# Reading a nanobody interface on a CheW-like domain

A helical lysine stands out at this site on a bacterial CheW-like domain-containing protein, lying close to both an acidic and a basic side chain of the starting nanobody. Every structure and outcome here is a computed prediction, with no experimental affinity data behind it.

Target sequence: MEIIKKQEKSLGELLLKAGFINNEQLRAALAEQAGEKEPLGKILVRHGYVREEDIINVLKGLLVVVFQAGGEFFGLEVVFAGEILHNKKITPLPAMPPNLLGVVSLREKVVPVFSLNMIVFGEKDKFTDETKVIVIEKKGKTAGVLADKVLSVKNFSSKDLFETSKNSSYEAKPYVAGVIKDAHGIITLLNPDVLLEGGR

Starting nanobody: QVQLVESGGGLVQVGGSLRLSCVVSGSSFILYRVGWYRQAPGKRREMVADILPFGNTRYAGSVKGRFTISRDNAKKTSYLQMNNVKPEDTGVYYCRLIRDDEYWGQGTQVTVSS

Computed backbone of the complex, before any changes:
């Protein structure tokens, strides 16, 4: 429910993070919209930045980056995915909690990087050539999560999503926003707020 | 630093085939839409084809049925297969990564000779 409501965020943000438009195109269209009564989507289509089917695809689905840790599948909504870093040196800090691997420097920001393997399984990471840092961005906050490898971007139907945060006897993990049923198994959808607010 | 390197351009006879490649380094390639654009002398750069992060493809009407775009996320590479080429396909072909920011390659020349 909350993930579906978040997917109903502004069309502009969805199109931006799905790769249909860039910041300059979005700003220009919003400025034109302020002087016109025309919907943002129509302005974007009229300028040839997107097609109507692009808008439908973005609005009908949940766009998810699919990745692995500890042999299990995880997801992050594309709207919260900043970058995927390869071969980036993580600088350890003194007196870190076990879930924090350290920091990376990214465009003059210091970004904390958390271990999904430690958070979920209590296990140390094994670094390989497939290891990636997925940068999570929301409302000006930034954090990274280490993944064993990144697999794909997929567009899931709301029917495939099950929220775990509802009231019940079920005890949900803070890092879980929901669970997606996929043809190849269960994908655990990450709650970006937990990592962005210090990993609790 | 993000770099896009196109290759595979050159001279091709009308009705022939050519395969362009765009190799990407230093980027989150899997998150980006990849587009192929072309520019003939004295004309605006126009979209030829693109491919979304989740695999859906789109084509300009002038190339639909003749050109095929694809991507290989493991190799950070996009391909444009150009079949049954026509003189109007002549131009400089660019690849483009599009998300909240964008990157362009330097371009590769395709010349269709009769």
């Amino acid at each position: 429910m909350e993930i579906i409501k978040k997917q109903e965020k502004s069309l502009g943000e969805l199109l931006l993070k799905a790769g249909f438009i860039n910041n300059e195109q979005l700003r220009a269209a919003l400025a034109e919209q302020a002087g016109e009564k025309e919907p943002l989507g129509k302005i974007l289509v009229r300028h040839g930045y997107v097609r109507e089917e692009d808008i439908i695809n973005v609005l009908k689905g949940l766009l998810v980056v699919v990745f692995q840790a500890g042999g299990e599948f995880f997801g992050l909504e594309v709207v919260f995915a900043g970058e995927i870093l390869h071969n980036k040196k993580i600088t350890p800090l003194p007196a870190m909690p076990p879930n924090l691997l350290g920091v990376v420097s990214l465009r003059e920001k210091v970004v904390p990087v958390f271990s999904l393997n430690m958070i979920v399984f209590g296990e140390k990471d094994k670094f390989t050539d497939e290891t990636k840092v997925i940068v999570i961005e929301k409302k000006g906050k930034t954090a990274g999560v280490l993944a064993d490898k990144v697999l794909s971007v997929k567009n899931f139907s709301s029917k495939d999503l099950f929220e775990t945060s509802k009231n019940s006897s079920y005890e949900a993990k803070p890092y879980v926003a929901g669970v997606i049923k996929d043809a190849h198994g269960i994908i655990t959808l990450l709650n970006p707020d937990v990592l962005l607010e210090g990993g609790r | 630093q993000v770099q896009l390197v196109e290759s595979g351009g050159g001279l091709v006879q009308v009705g022939g085939s050519l395969r362009l490649s765009c190799v990407v380094s230093g980027s989150s390639f899997i998150l980006y839409r990849v587009g192929w654009y072309r520019q003939a002398p004295g004309k605006r750069r126009e979209m030829v084809a693109d491919i979304l992060p989740f695999g859906n493809t789109r084509y300009a009407g002038s190339v639909k049925g003749r050109f095929t775009i694809s991507r290989d996320n493991a190799k950070k590479t996009s391909y444009l297969q150009m079949n049954n080429v026509k003189p109007e396909d002549t131009g400089v072909y660019y690849c483009r990564l599009i998300r909240d920011d964008e990157y362009w390659g330097q371009g590769t020349q395709v010349t269709v000779s009769s």

Numbering is sequential along each chain and follows no antibody scheme. Each variant is compared with the template, the best design so far, and all substitutions are in the binder.

## I98A and D100W

Do I98A and D100W make this a better or a worse binder? A worse one, by prediction. In the template's CDR3, Ile98 only grazes target Gly19 and Ile21. Binder Asp100 rests on target Leu16, forms a salt bridge with Lys17 and hydrogen-bonds through its backbone to Asn23. The variant cannot be placed reliably. Losing the salt bridge may matter, but neither substitution can be singled out.

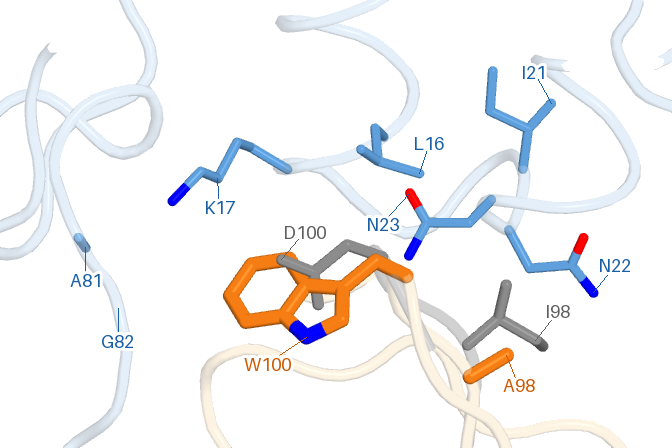
I98A and D100W near target Leu16, Lys17, Ile21 and Asn23, with old side chains gray, new ones orange and target residues blue. The close-ups each come from a single predicted structure, whose polar contacts are dashed; the discussion ignores those that don't recur across predictions.

## E102D

Does the E102D variant outperform the template at binding? Yes, it is predicted to, and it becomes the template. Glu102 in CDR3 hydrogen-bonds to target Asn22. Aspartate keeps that bond and also packs against Asn22, suggesting that an acid shorter by one methylene fits this target loop more snugly.

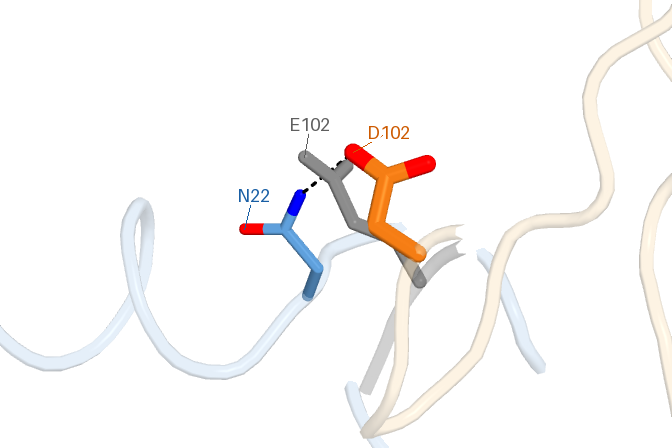
E102D beside target Asn22.

## R58E

Does R58E disrupt association with the target? Yes, severely, according to the prediction. Arg58 in CDR2 forms a salt bridge with target Asp54 and lies against target Arg51 despite their like charges. Glutamate pairs with Arg51 but gives up Asp54. The new salt bridge is apparently a poor replacement, perhaps because it brings an acid near Asp54.

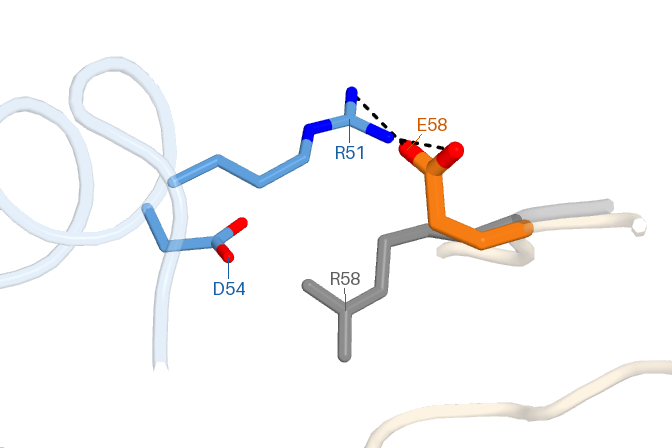
R58E with target Arg51 and Asp54.

## P53W and R58D

True or false: the variant with P53W and R58D would outperform the template. False, its predicted binding is far weaker. These CDR2 substitutions replace Pro53, which sits against target Val153, and the arginine that pairs with target Asp54. No dependable complex emerges, so contacts cannot apportion the loss.

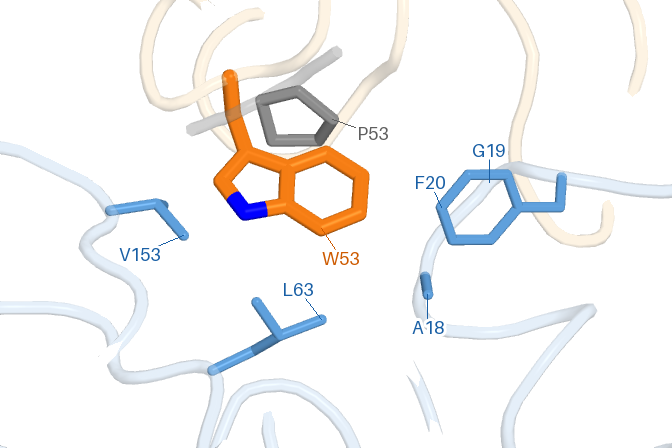
P53W near target Phe20, Leu63 and Val153.

## L31W

Could L31W boost affinity for the target? No, it is expected to reduce binding sharply. Leu31 in CDR1 nestles against target Ala81, Glu83 and Ile84. The variant has no trustworthy bound arrangement, plausibly because a broad, rigid indole cannot fit where leucine does.

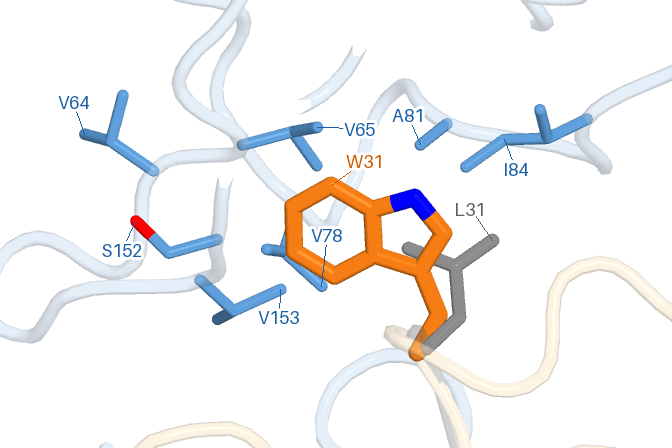
L31W overlaid on the template's pose, near target Ala81, Ile84 and Val153.

## I30V and R99L

Is the binder better or worse with I30V and R99L? Far worse, as modelled. Ile30 in CDR1 touches target Ser152, while Arg99 in CDR3 hydrogen-bonds to the backbone of target Lys17, Val78, Ala81 and Gly82. The variant's placement is uncertain. A leucine side chain cannot donate those bonds, which makes R99L the likelier cause, though this pair alone cannot show it.

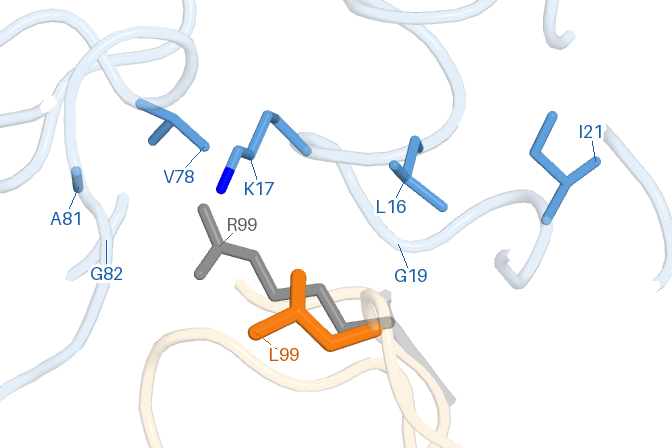
R99L overlaid on the template's pose, among target Lys17, Val78, Ala81 and Gly82.

## P53M and D100V

Does the variant with P53M and D100V bind better than the template? No, it is predicted to underperform. Binder Met53 keeps proline's contact with target Val153 and also reaches Ala18 and Val78. Binder Val100 lies against target Leu16 and Lys17 and keeps a backbone bond with Asn23, but loses the salt bridge.

Elsewhere, binder Asp101 gains a hydrogen bond to target Asn23, and binder Phe54 leaves target Phe20. The added contacts do not appear to offset the costs, and either substitution could be responsible.

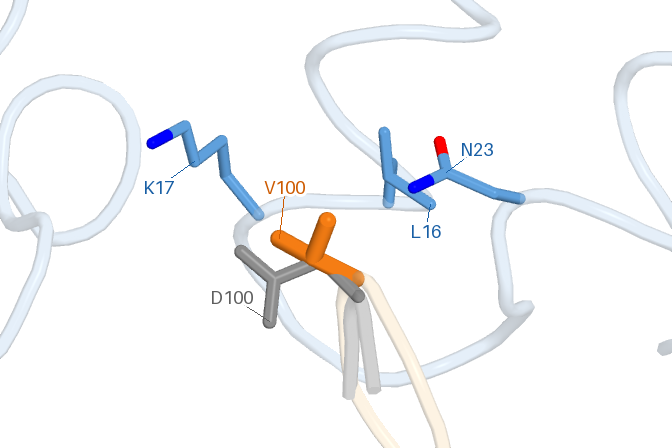
D100V with target Leu16, Lys17 and Asn23.

## P53R and R58Y

Do P53R and R58Y disrupt association? Yes, predicted binding falls steeply. A long, charged side chain replaces the compact proline beside hydrophobic target Val153, and tyrosine cannot reproduce the salt bridge to target Asp54. Either could hurt, and there is no reliable structure to distinguish them.

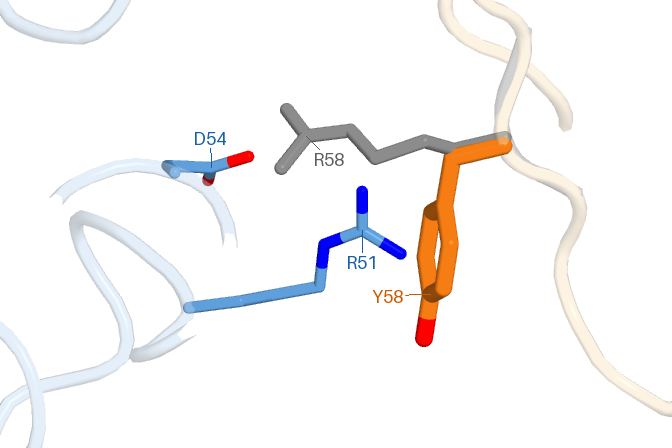
R58Y overlaid on the template's pose, beside target Arg51 and Asp54.

## S27Y and P53L

True or false: S27Y with P53L would beat the template at binding. False, the pair is computed to fall far short. In the template, Ser27 in CDR1 hydrogen-bonds to the backbone of target Ile84, and binder Pro53 meets target Val153. Both substitutions add bulk, so crowding is possible, but the variant's placement is too uncertain to confirm it.

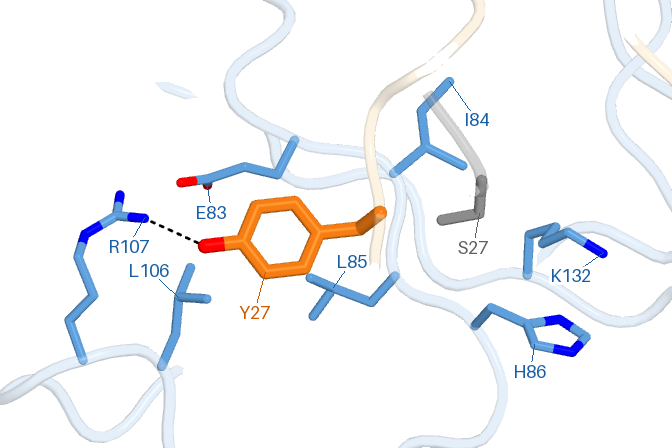
S27Y near target Ile84, His86 and Lys132.

## S27D

Could S27D strengthen binding? No, predicted binding stays about level, and the template keeps Ser27. Aspartate gives up the hydrogen bond to target Ile84, settles against Ile84, His86 and Lys132, and forms a salt bridge with that lysine. The gain may roughly balance the lost bond and the cost of taking a charge out of water.

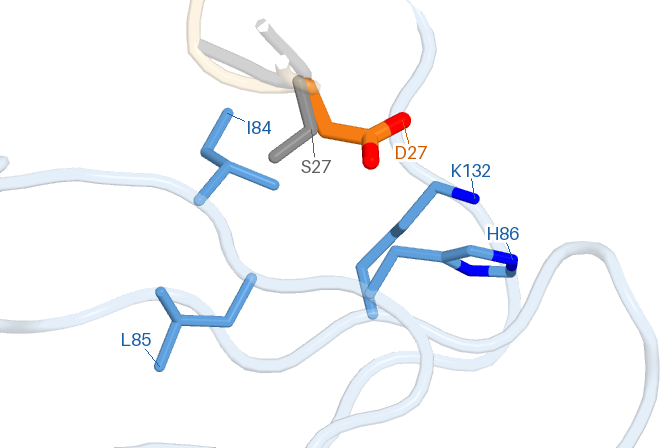
S27D with target Ile84, His86 and Lys132.

## P53Y and D101E

Do P53Y and D101E yield a better or a worse binder? A much worse one, by prediction. Asp101 in CDR3 only brushes target Asn23 and changes conservatively, whereas tyrosine puts a large ring where proline meets target Val153. Suspicion falls on P53Y, but the substitutions are untested separately and no convincing complex results.

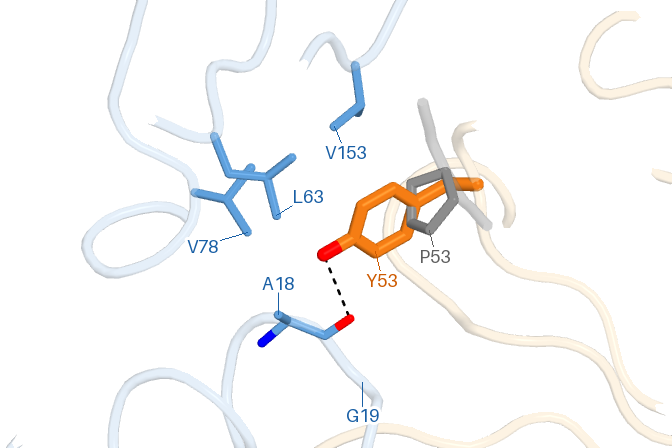
P53Y near target Ala18, Leu63, Val78 and Val153.

## F54L

Does the F54L variant outperform the template? No, its modelled binding is far poorer. Phe54 in CDR2 contacts target Phe20, Leu63, Val153, Lys154 and Asn155, and leucine keeps all but Phe20. In CDR1, Ser28 also loses its bond to the backbone of target Ile84, and binder Leu31 loses target Glu83. The branched side chain may shift how the whole nanobody sits.

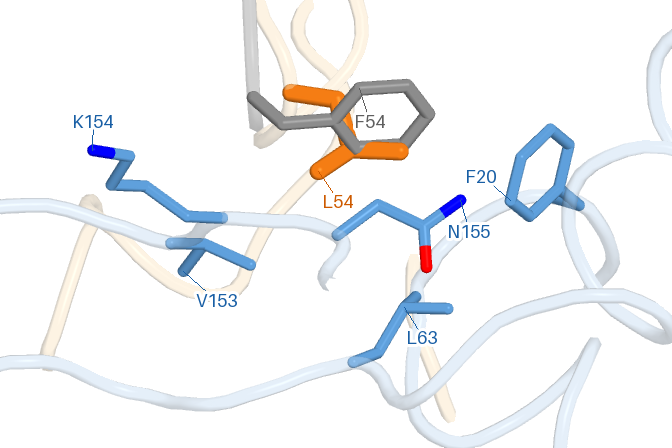
F54L among target Phe20, Leu63, Val153, Lys154 and Asn155.

## R58D

Does R58D alone disrupt association? Yes, binding is predicted to weaken. Aspartate holds no lasting contact where arginine meets target Arg51 and Asp54, and Arg33 in CDR1 loses its bond to the backbone of target Gly19. Both acids thus fare worse than arginine, consistent with a useful bridge to Asp54. The loss is milder than with P53W included, suggesting that the tryptophan adds harm of its own.

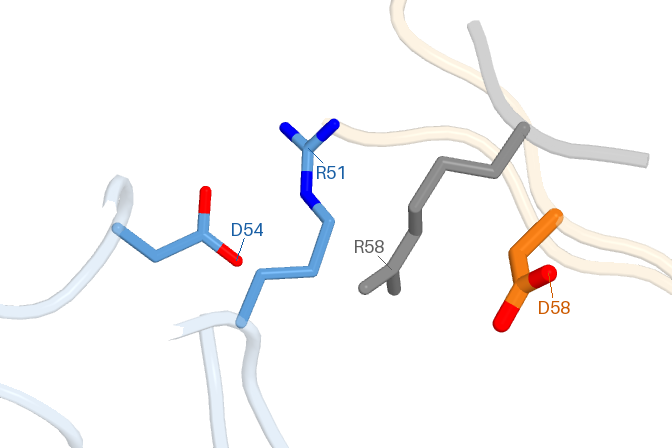
R58D with target Arg51 and Asp54.

## I30V

True or false: the I30V variant would outperform the template. False, the two roughly tie in predicted binding, and Ile30 stays. Valine, also branched and hydrophobic, preserves the contact with target Ser152, although binder Leu31 slips off target Glu83. This tolerance points to R99L as the main problem in the earlier pairing.

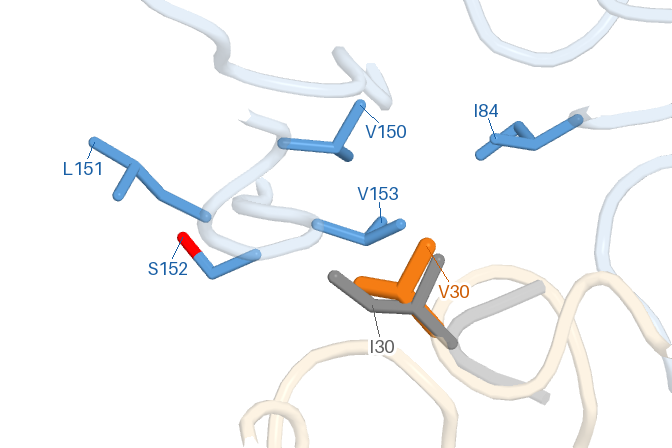
I30V near target Ile84, Val150 and Ser152.

## S27D and R99Y

Could S27D and R99Y together raise affinity? No, they are expected to lower it greatly. The variant finds no well-defined position on the target. Since S27D alone is about neutral, R99Y is the probable cause. Tyrosine's single hydroxyl is unlikely to replace a guanidinium that donates hydrogen bonds to the target backbone in several directions.

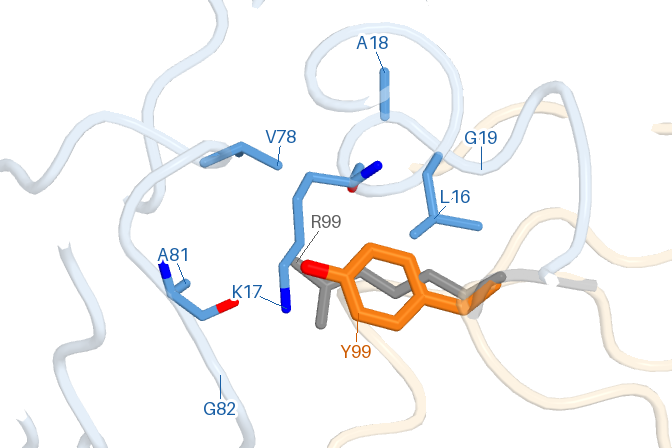
R99Y overlaid on the template's pose, among target Lys17, Val78, Ala81 and Gly82.

## F54A and D100Q

Do F54A and D100Q make a better or a worse binder? A better one, by prediction, and both join E102D in the template. Binder Ala54 retains only target Lys154 from phenylalanine's broad patch. Binder Gln100 trades the salt bridge with target Lys17 for packing against it, while keeping Leu16 and the backbone hydrogen bonding to Asn23.

A longer, neutral side chain may lie comfortably along the lysine, but neither substitution can take sole credit. The contacts do not explain why alanine is accommodated at binder position 54 when leucine is not.

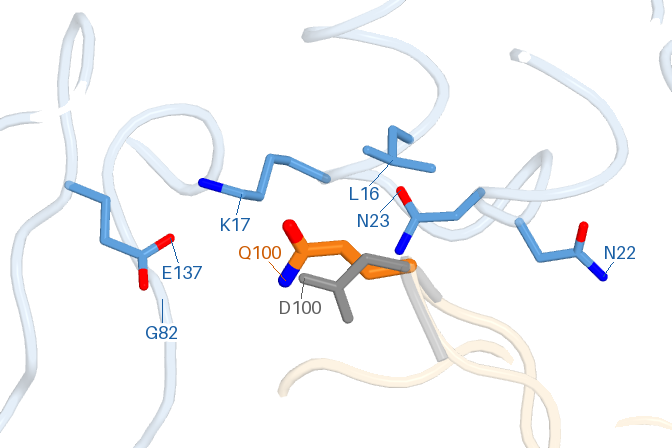
D100Q near target Leu16, Lys17 and Asn23.

## P53F and Q100G

Does the variant with P53F and Q100G outperform the template? No, it is computed to bind far more weakly. Phenylalanine enlarges the residue beside target Val153, while glycine removes the side chain lying on target Leu16 and Lys17 and may loosen CDR3. Without a credible bound structure, the contacts cannot separate these effects.

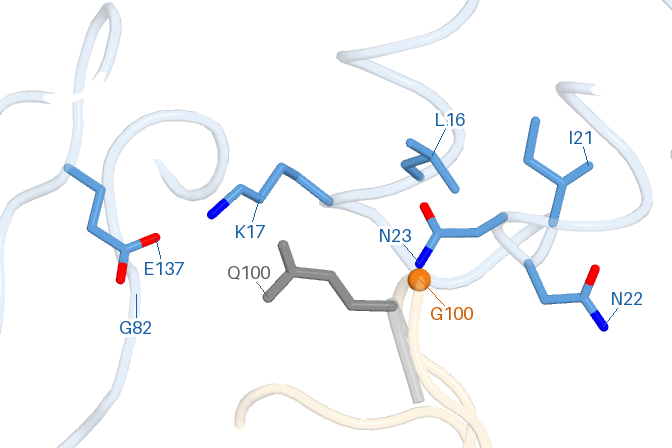
Q100G near target Leu16, Lys17 and Asn23.

## P53F

Does P53F by itself disrupt association? Yes, predicted binding drops heavily. The ring contacts target Leu63 instead of Val153, and binder Ser28 gains packing against target Ile84. Proline's compact shape or its restraint on CDR2 probably matters more than these new contacts. P53F is enough to account for the preceding loss, leaving the effect of Q100G unknown.

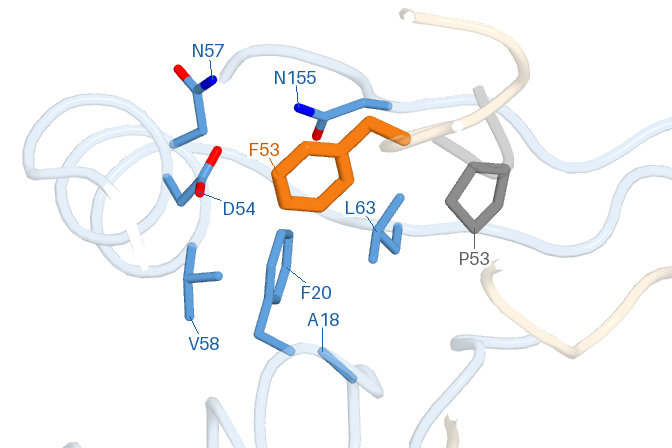
P53F near target Phe20, Leu63 and Asn155.

## What this target wants from a binder

The best design carries F54A, D100Q and E102D. It is predicted to bind far better than the starting nanobody, and its interface is modelled with confidence.

Final sequence: QVQLVESGGGLVQVGGSLRLSCVVSGSSFILYRVGWYRQAPGKRREMVADILPAGNTRYAGSVKGRFTISRDNAKKTSYLQMNNVKPEDTGVYYCRLIRQDDYWGQGTQVTVSS

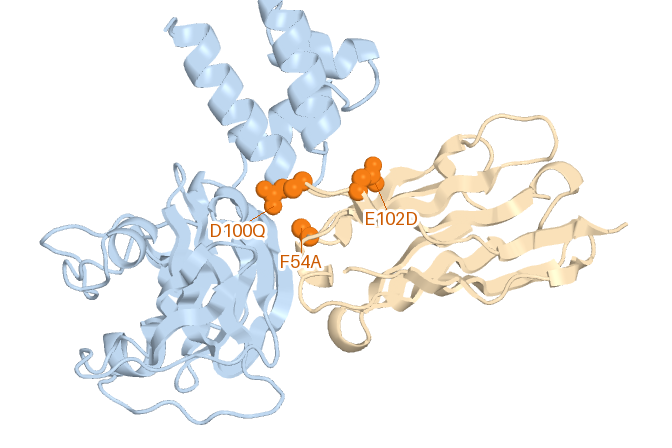
The whole final complex, with the target pale blue, the binder pale orange and the side chains changed by F54A, D100Q and E102D as orange spheres.

The predictions favor two binder arginines as anchors: Arg99, bonding to the target backbone at Lys17, Val78, Ala81 and Gly82, and Arg58, pairing with target Asp54. Each is preferred to the replacements tried despite a positive neighbor on the target. Modestly sized nonpolar residues are also favored, with binder Leu31 against target Ala81 and Ile84, and binder Pro53 against target Val153.

Around these, the binder does best with a short acid at position 102, facing target Asn22, and with Ala54 and Gln100 taken together. It tolerates aspartate at 27 and valine at 30 without a clear gain. The predictions argue against acids at 58, leucine or tyrosine at 99, tryptophan at 31, leucine at 54 and larger side chains at 53, even where a substitution offers a new salt bridge or extra packing.